Researcher: The target is PhoP, a two-component response regulator of alkaline phosphatase synthesis from Bacteroidota.

Target sequence: MNDNKTILICDDDEGILDMLEMVFEDSPYTVIAEQNSLNVKGIVEKQSPDLVVLDLWMPVLSGDQVLKMIRKNPKTETLPVIIISASREGKKIATNAGATAYISKPFDFEELMTMVNHLMS

Starting minibinder: SMREALFNYYLEQKDKFPEPIAKTLRKITLRILEAGTRKELRKWVKAFIQFLKRFVFGENQAIADEMKRQAEEILAAA

Backbone model:
Amino acid sequence: MNDNKTILICDDDEGILDMLEMVFEDSPYTVIAEQNSLNVKGIVEKQSPDLVVLDLWMPVLSGDQVLKMIRKNPKTETLPVIIISASREGKKIATNAGATAYISKPFDFEELMTMVNHLMS
Amino acid sequence: SMREALFNYYLEQKDKFPEPIAKTLRKITLRILEAGTRKELRKWVKAFIQFLKRFVFGENQAIADEMKRQAEEILAAA
Repeated sequence: MNDNKTILICDDDEGILDMLEMVFEDSPYTVIAEQNSLNVKGIVEKQSPDLVVLDLWMPVLSGDQVLKMIRKNPKTETLPVIIISASREGKKIATNAGATAYISKPFDFEELMTMVNHLMS
Repeated sequence: SMREALFNYYLEQKDKFPEPIAKTLRKITLRILEAGTRKELRKWVKAFIQFLKRFVFGENQAIADEMKRQAEEILAAA
């Protein structure tokens, strides 16, 4: 049910997180905004989000490293994960790490919303 | 003011955007207009600039670029 579904968004840019929370404010989804990639594993384990959106290039743990951690845990190995990246190599990295979907930057707002709605259906 | 100009520009252009985008643009331009402190103003203007840099707007890209230009003016003055 979309009314109870949760999106975890991880991006090291506070402004992007603020805007994405605003984007989803009128949606049926609950958003967990996280700036620190080190916290993602714990949030996934404790709050069981229905979808994760990861920026690829983040300090300390990159999005592909976080995604590999999610894929290695049998309880979360099928969790939908969208990777966002500006680099052409980012698609290959995301695919190799097991991403459900990839969006290039700058990304079309409609593409993001369509993908989220599809994966949450 | 520059903040009023940005919100008025949104009002002039809002019907050109799909509704989810138009709602987001309304929320952020209104928060910029109504910011009560320099810190709050800088927060929301910076967030808006990052949003406009990270998304593409298709046929409305020129409108998004103008909003970014105006937001950058506000930030420089804040």

Modeller: All structures and binding outcomes here are computed predictions, not measurements.

Researcher: Does F55H, in the binder's loop after helix 3, enhance binding?

Modeller: No, it greatly reduces predicted binding. Phe55 rests against the target's Leu20, Phe107, Phe109 and Leu112, and with histidine the binder cannot be placed reliably. A smaller, more polar ring probably suits this hydrophobic patch poorly.

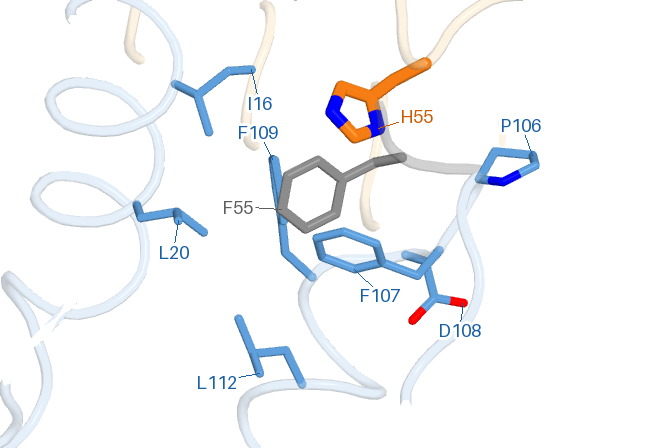
F55H is shown with target Leu20, Phe107, Phe109 and Leu112, with the old side chain gray, the new one orange and target residues blue. Here and below, any dashes link polar atoms that lie close in one sampled model; the discussion ignores those that don't recur across predictions.

Researcher: Does R31I, in binder helix 2, improve binding, or is it a liability?

Modeller: It's a severe liability in the prediction. Arg31 lies against target Met22, while the variant has no dependable docking position. Isoleucine may lack the reach or charge this spot needs.

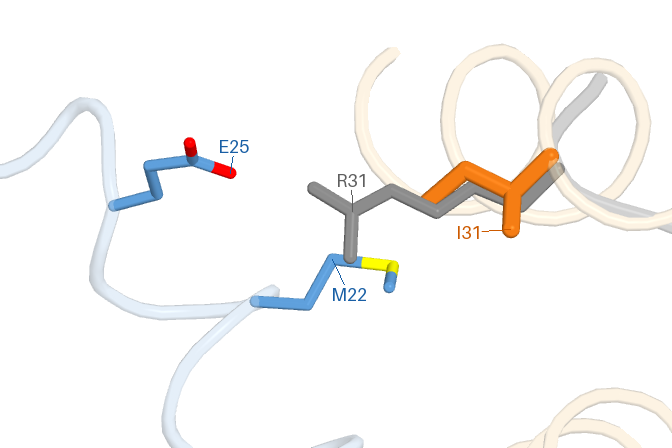
R31I is laid onto the earlier design's pose, beside target Met22 and Glu25.

Researcher: With T24I, also in helix 2, is binding tightened or loosened?

Modeller: Much loosened, by the look of the prediction. Thr24 touches target Val23, and with isoleucine the binding arrangement becomes uncertain. The neighbor is nonpolar, so I suspect shape: isoleucine adds bulk while still branching close to the backbone.

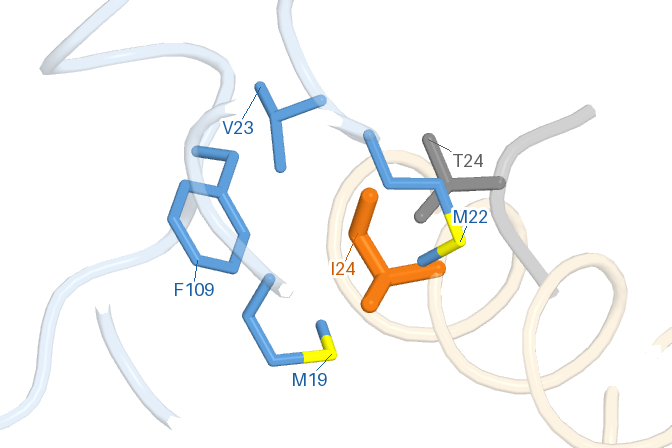
T24I is shown with target Met19, Met22, Val23 and Phe109.

Researcher: Does R54T, in binder helix 3, enhance binding?

Modeller: Yes, it greatly enhances predicted binding, and this variant becomes the template for further edits. Arg54 forms salt bridges with target Asp11 and Asp55 and touches Ile16, but sits close to the positive Lys105. Threonine instead meets target Met19 and Phe107, keeping the backbone hydrogen bond to Phe107. Salt bridges also appear from binder Arg31 to target Glu25 and from binder Lys43 to target Asp18. Relief from repulsion and crowding plausibly outweighs the lost bridges.

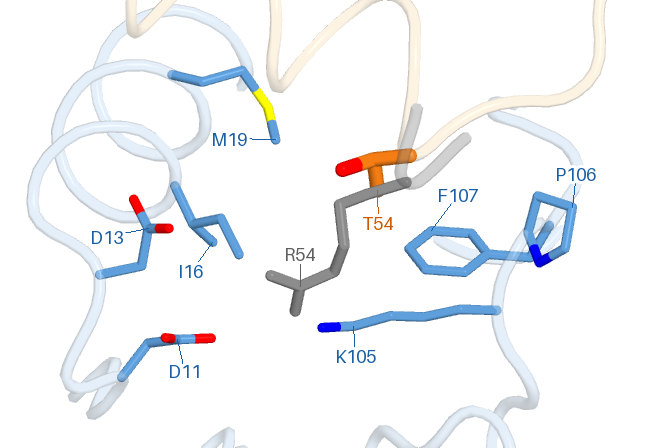
R54T is shown with target Asp11, Ile16, Met19, Lys105 and Phe107.

Researcher: Is K23E, in helix 2, an improvement or a liability?

Modeller: Neither; it's predicted to be about neutral, so the template keeps Lys23. The lysine only grazes target Asp26, and glutamate puts a like charge near it. The position may be too peripheral for that to matter much.

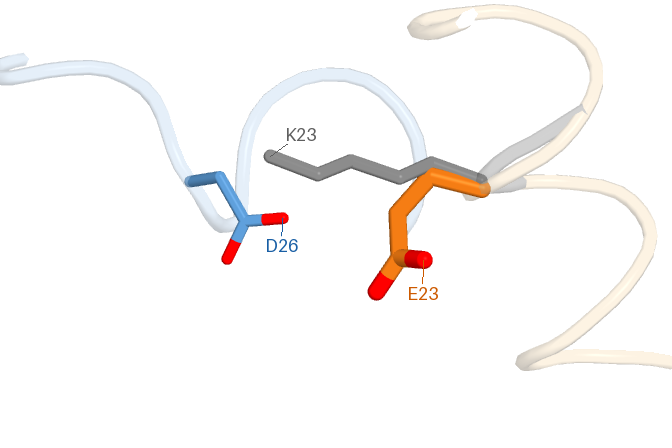
K23E is shown beside target Asp26.

Researcher: With F55N in the loop, is binding tightened or loosened?

Modeller: Sharply loosened, as modelled. The template's Phe55 contacts target Met19, Phe107, Phe109 and Leu112, whereas asparagine leaves no trustworthy placement. Like histidine, it suggests that this patch needs a large hydrophobic partner.

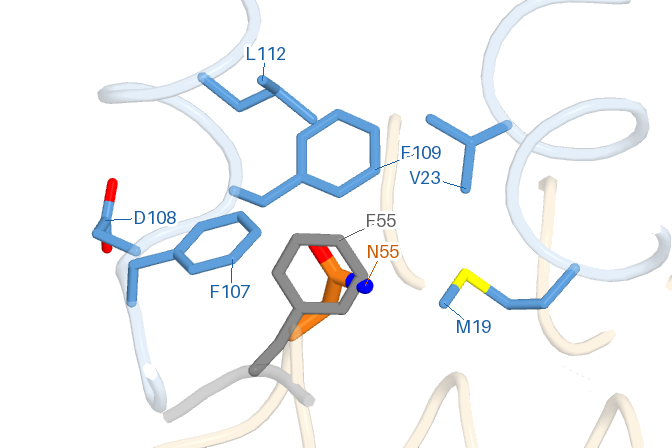
F55N is laid onto the earlier design's pose, near target Met19, Phe107, Phe109 and Leu112.

Researcher: Does Q50Y, in helix 3, enhance binding?

Modeller: No, predicted binding falls steeply. Gln50 hydrogen bonds to target Asp13 and lies against Gly15 and Ile16, while the tyrosine variant settles into no clear position. A large, rigid ring may fit badly so close to the target's helix.

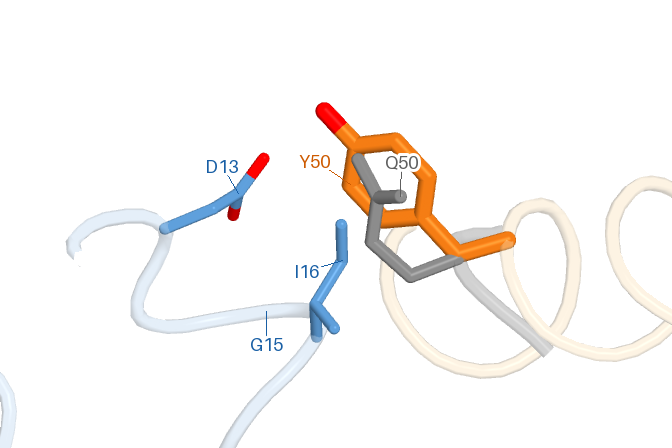
Q50Y is shown with target Asp13, Gly15 and Ile16.

Researcher: Does R31N, in helix 2, improve binding, or is it a liability?

Modeller: It's a major predicted liability. The template's Arg31 both touches target Met22 and pairs with Glu25, and with asparagine the complex is poorly defined. Short replacements, nonpolar or polar, presumably cannot stand in for arginine's long stem and positive tip.

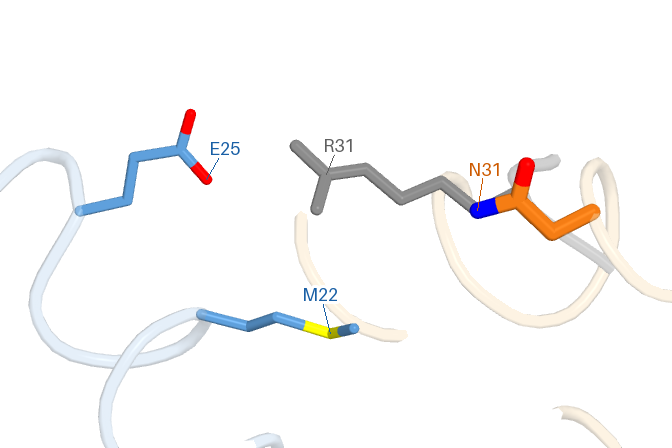
R31N is shown with target Met22 and Glu25.

Researcher: With T24L, in the same helix, is binding tightened or loosened?

Modeller: Tightened, according to the prediction, so the template now carries R54T and T24L. Threonine only brushes target Met22, Val23 and Phe109, whereas leucine sits snugly against all three. Binder Phe55 also reaches target Val23, although binder Gln50 loses its hydrogen bond to target Asp13. Leucine branches farther from the backbone than isoleucine and suits a helix better, which may explain their opposite results. However, isoleucine was tried without R54T, so the comparison is imperfect.

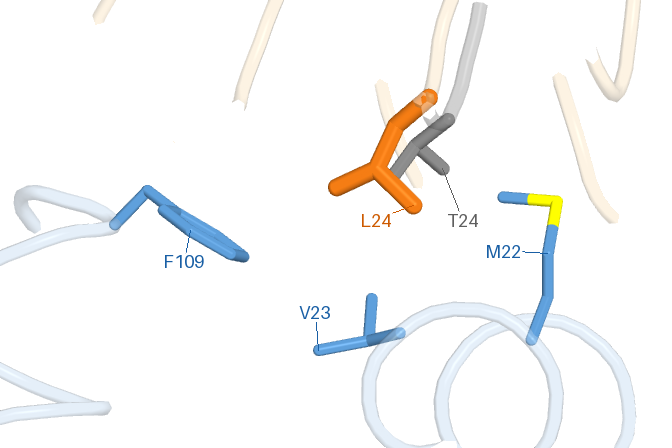
T24L is shown with target Met22, Val23 and Phe109.

Researcher: Does Q50N, back in helix 3, enhance binding?

Modeller: No, it strongly reduces computed binding. Gln50 rests on target Gly15 and Ile16. Asparagine, one carbon shorter, trades those contacts for a hydrogen bond to target Asp13, and binder Phe51 loses target Val23. The new bond apparently cannot make up for the lost packing.

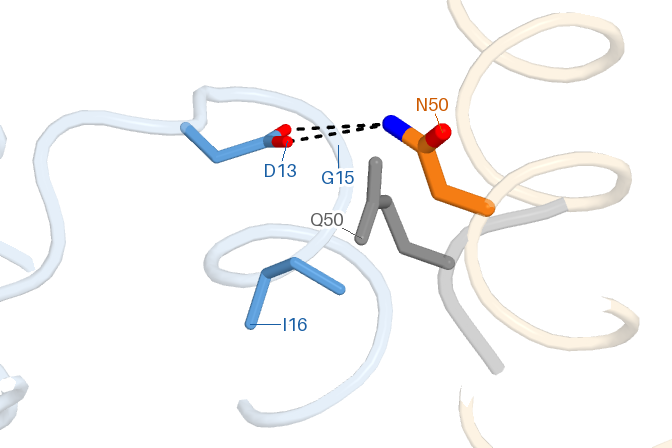
Q50N is shown with target Asp13, Gly15 and Ile16.

Researcher: Is Q50R an improvement or a liability?

Modeller: It's a serious liability, as modelled. Arginine keeps glutamine's contact with target Gly15 and adds a salt bridge to Asp13, but gives up Ile16. Binder Lys43 also loses its bridge to target Asp18, and binder Phe51 again leaves target Val23. Fit seems to count for more here than charge pairing.

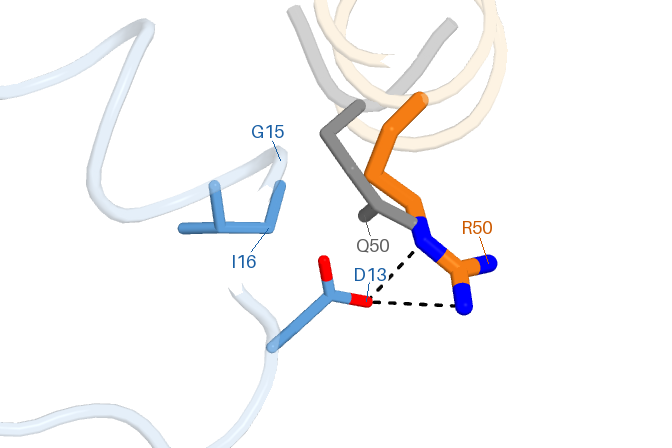
Q50R is shown with target Asp13, Gly15 and Ile16.

Researcher: With I28V, in helix 2, is binding tightened or loosened?

Modeller: Greatly loosened, by the look of the model. Ile28 touches target Met22, and valine touches both Met19 and Met22, so the local contacts don't explain the drop. Elsewhere, binder Leu24 loses target Phe109, and binder Lys43 parts from target Asp18. The smaller side chain may let the binder shift unfavorably.

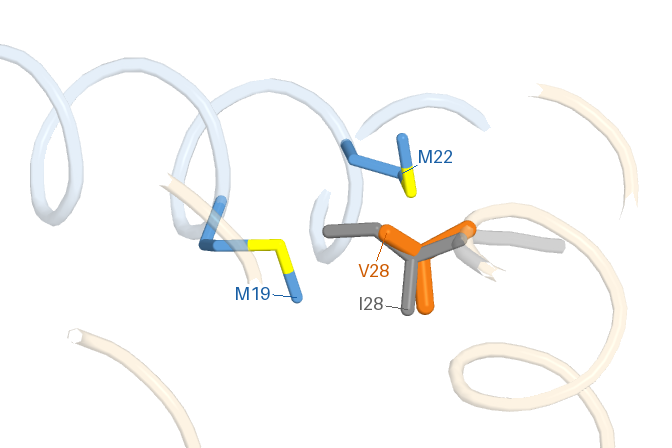
I28V is shown with target Met19 and Met22.

Researcher: Does A47L, in helix 3, enhance binding?

Modeller: No, binding is predicted to be much weaker. Ala47 sits against target Asp18 and Met19, and leucine extends to Met22 as well. Despite that and other new contacts, binder Lys43 loses its bridge to target Asp18, and binder Val56 packs less closely with target Phe107. The extra bulk probably pushes a close-fitting helix out of position.

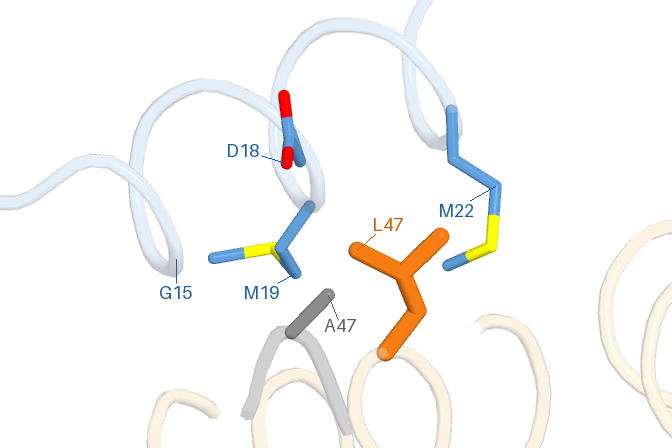
A47L is shown with target Gly15, Asp18, Met19 and Met22.

Researcher: Does I28F, in helix 2, improve binding, or is it a liability?

Modeller: It improves predicted binding and joins R54T and T24L in the template. Where isoleucine meets only target Met22, phenylalanine spans Met19 and Met22. Binder Arg31 and Trp44 regain contact with target Met22, though the salt bridge from binder Lys43 is lost. Methionine packs well against aromatic rings. Since valine touches the same pair, the benefit likely comes from how fully the ring fills the space.

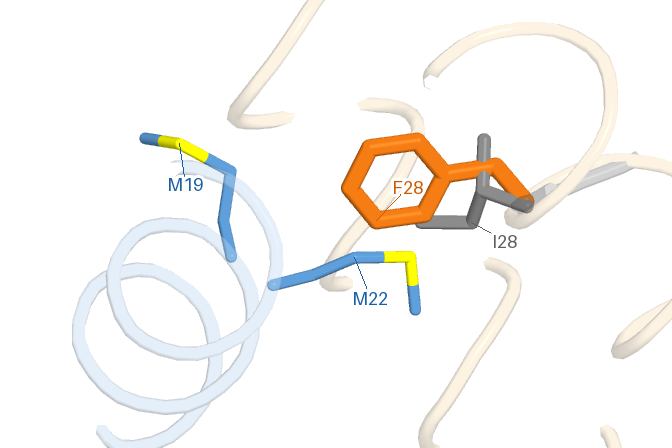
I28F is shown with target Met19 and Met22.

Researcher: With V56N, in the loop, is binding tightened or loosened?

Modeller: Seemingly neither, in the prediction, and the template keeps Val56. Valine contacts target Pro106, Phe107 and Asp108. Asparagine retains the first two, along with the backbone hydrogen bond to Phe107. That bond needs no particular side chain, which may explain the tolerance.

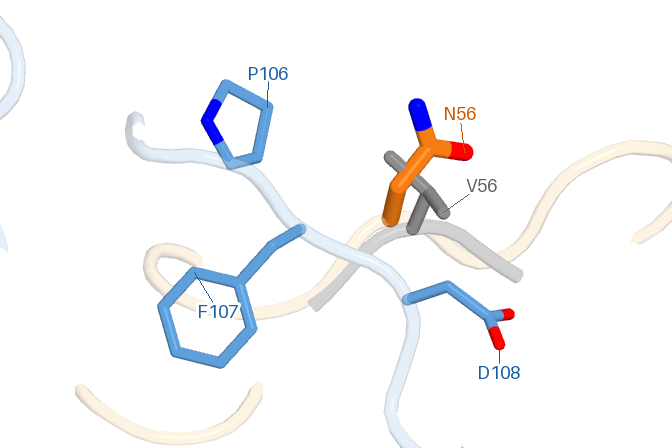
V56N is shown with target Pro106, Phe107 and Asp108.

Researcher: Does Q50F, in helix 3, enhance binding?

Modeller: No, it reduces predicted binding. Phenylalanine keeps glutamine's contacts with target Gly15, Ile16 and Met19 and adds Asp13, while binder Val56 loses its packing against target Phe107. A nonpolar ring may be a poor neighbor for the charged aspartate, and glutamine seems to balance reach, flexibility and polarity better than any replacement tried.

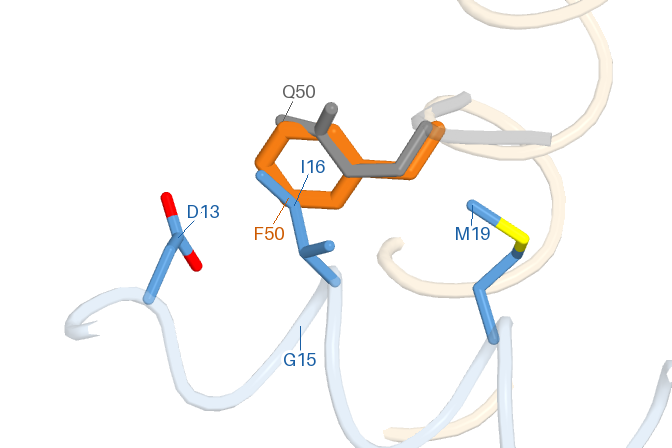
Q50F is shown with target Asp13, Gly15, Ile16 and Met19.

Researcher: Which variant is best overall?

Modeller: The one combining T24L, I28F and R54T. It has a confidently modelled interface and is predicted to bind far better than the starting design.

Final sequence: SMREALFNYYLEQKDKFPEPIAKLLRKFTLRILEAGTRKELRKWVKAFIQFLKTFVFGENQAIADEMKRQAEEILAAA

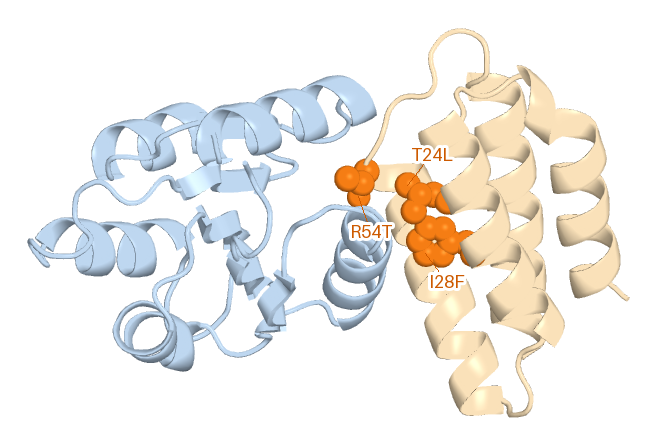
The final complex is shown with the target pale blue, the binder pale orange and the side chains changed by T24L, I28F and R54T as orange spheres.

Researcher: What does this target want from a binder?

Modeller: The predictions favor hydrophobic cover for the target's Met19, Met22, Val23, Phe107, Phe109 and Leu112. The binder supplies it mainly with leucine at 24 and phenylalanines at 28, 51 and 55. They also favor compact threonine at 54, small alanine at 47 and glutamine at 50. The backbone at binder positions 54 and 56 hydrogen bonds to target Phe107. Long, positive side chains suit the acidic edge: binder Lys27 pairs with target Glu25 and Asp26, and binder Arg31 lies nearby on target Met22. Binder positions 23 and 56 each tolerate the edit tried.

On the binder, the predictions argue against polar replacements at 55, shorter side chains at 28 or 31, extra bulk at 47, rings at 50 and probably isoleucine at 24. They also disfavor arginine at 50 or 54 and asparagine at 50, whose bonds to target aspartates seem to come at the expense of overall fit.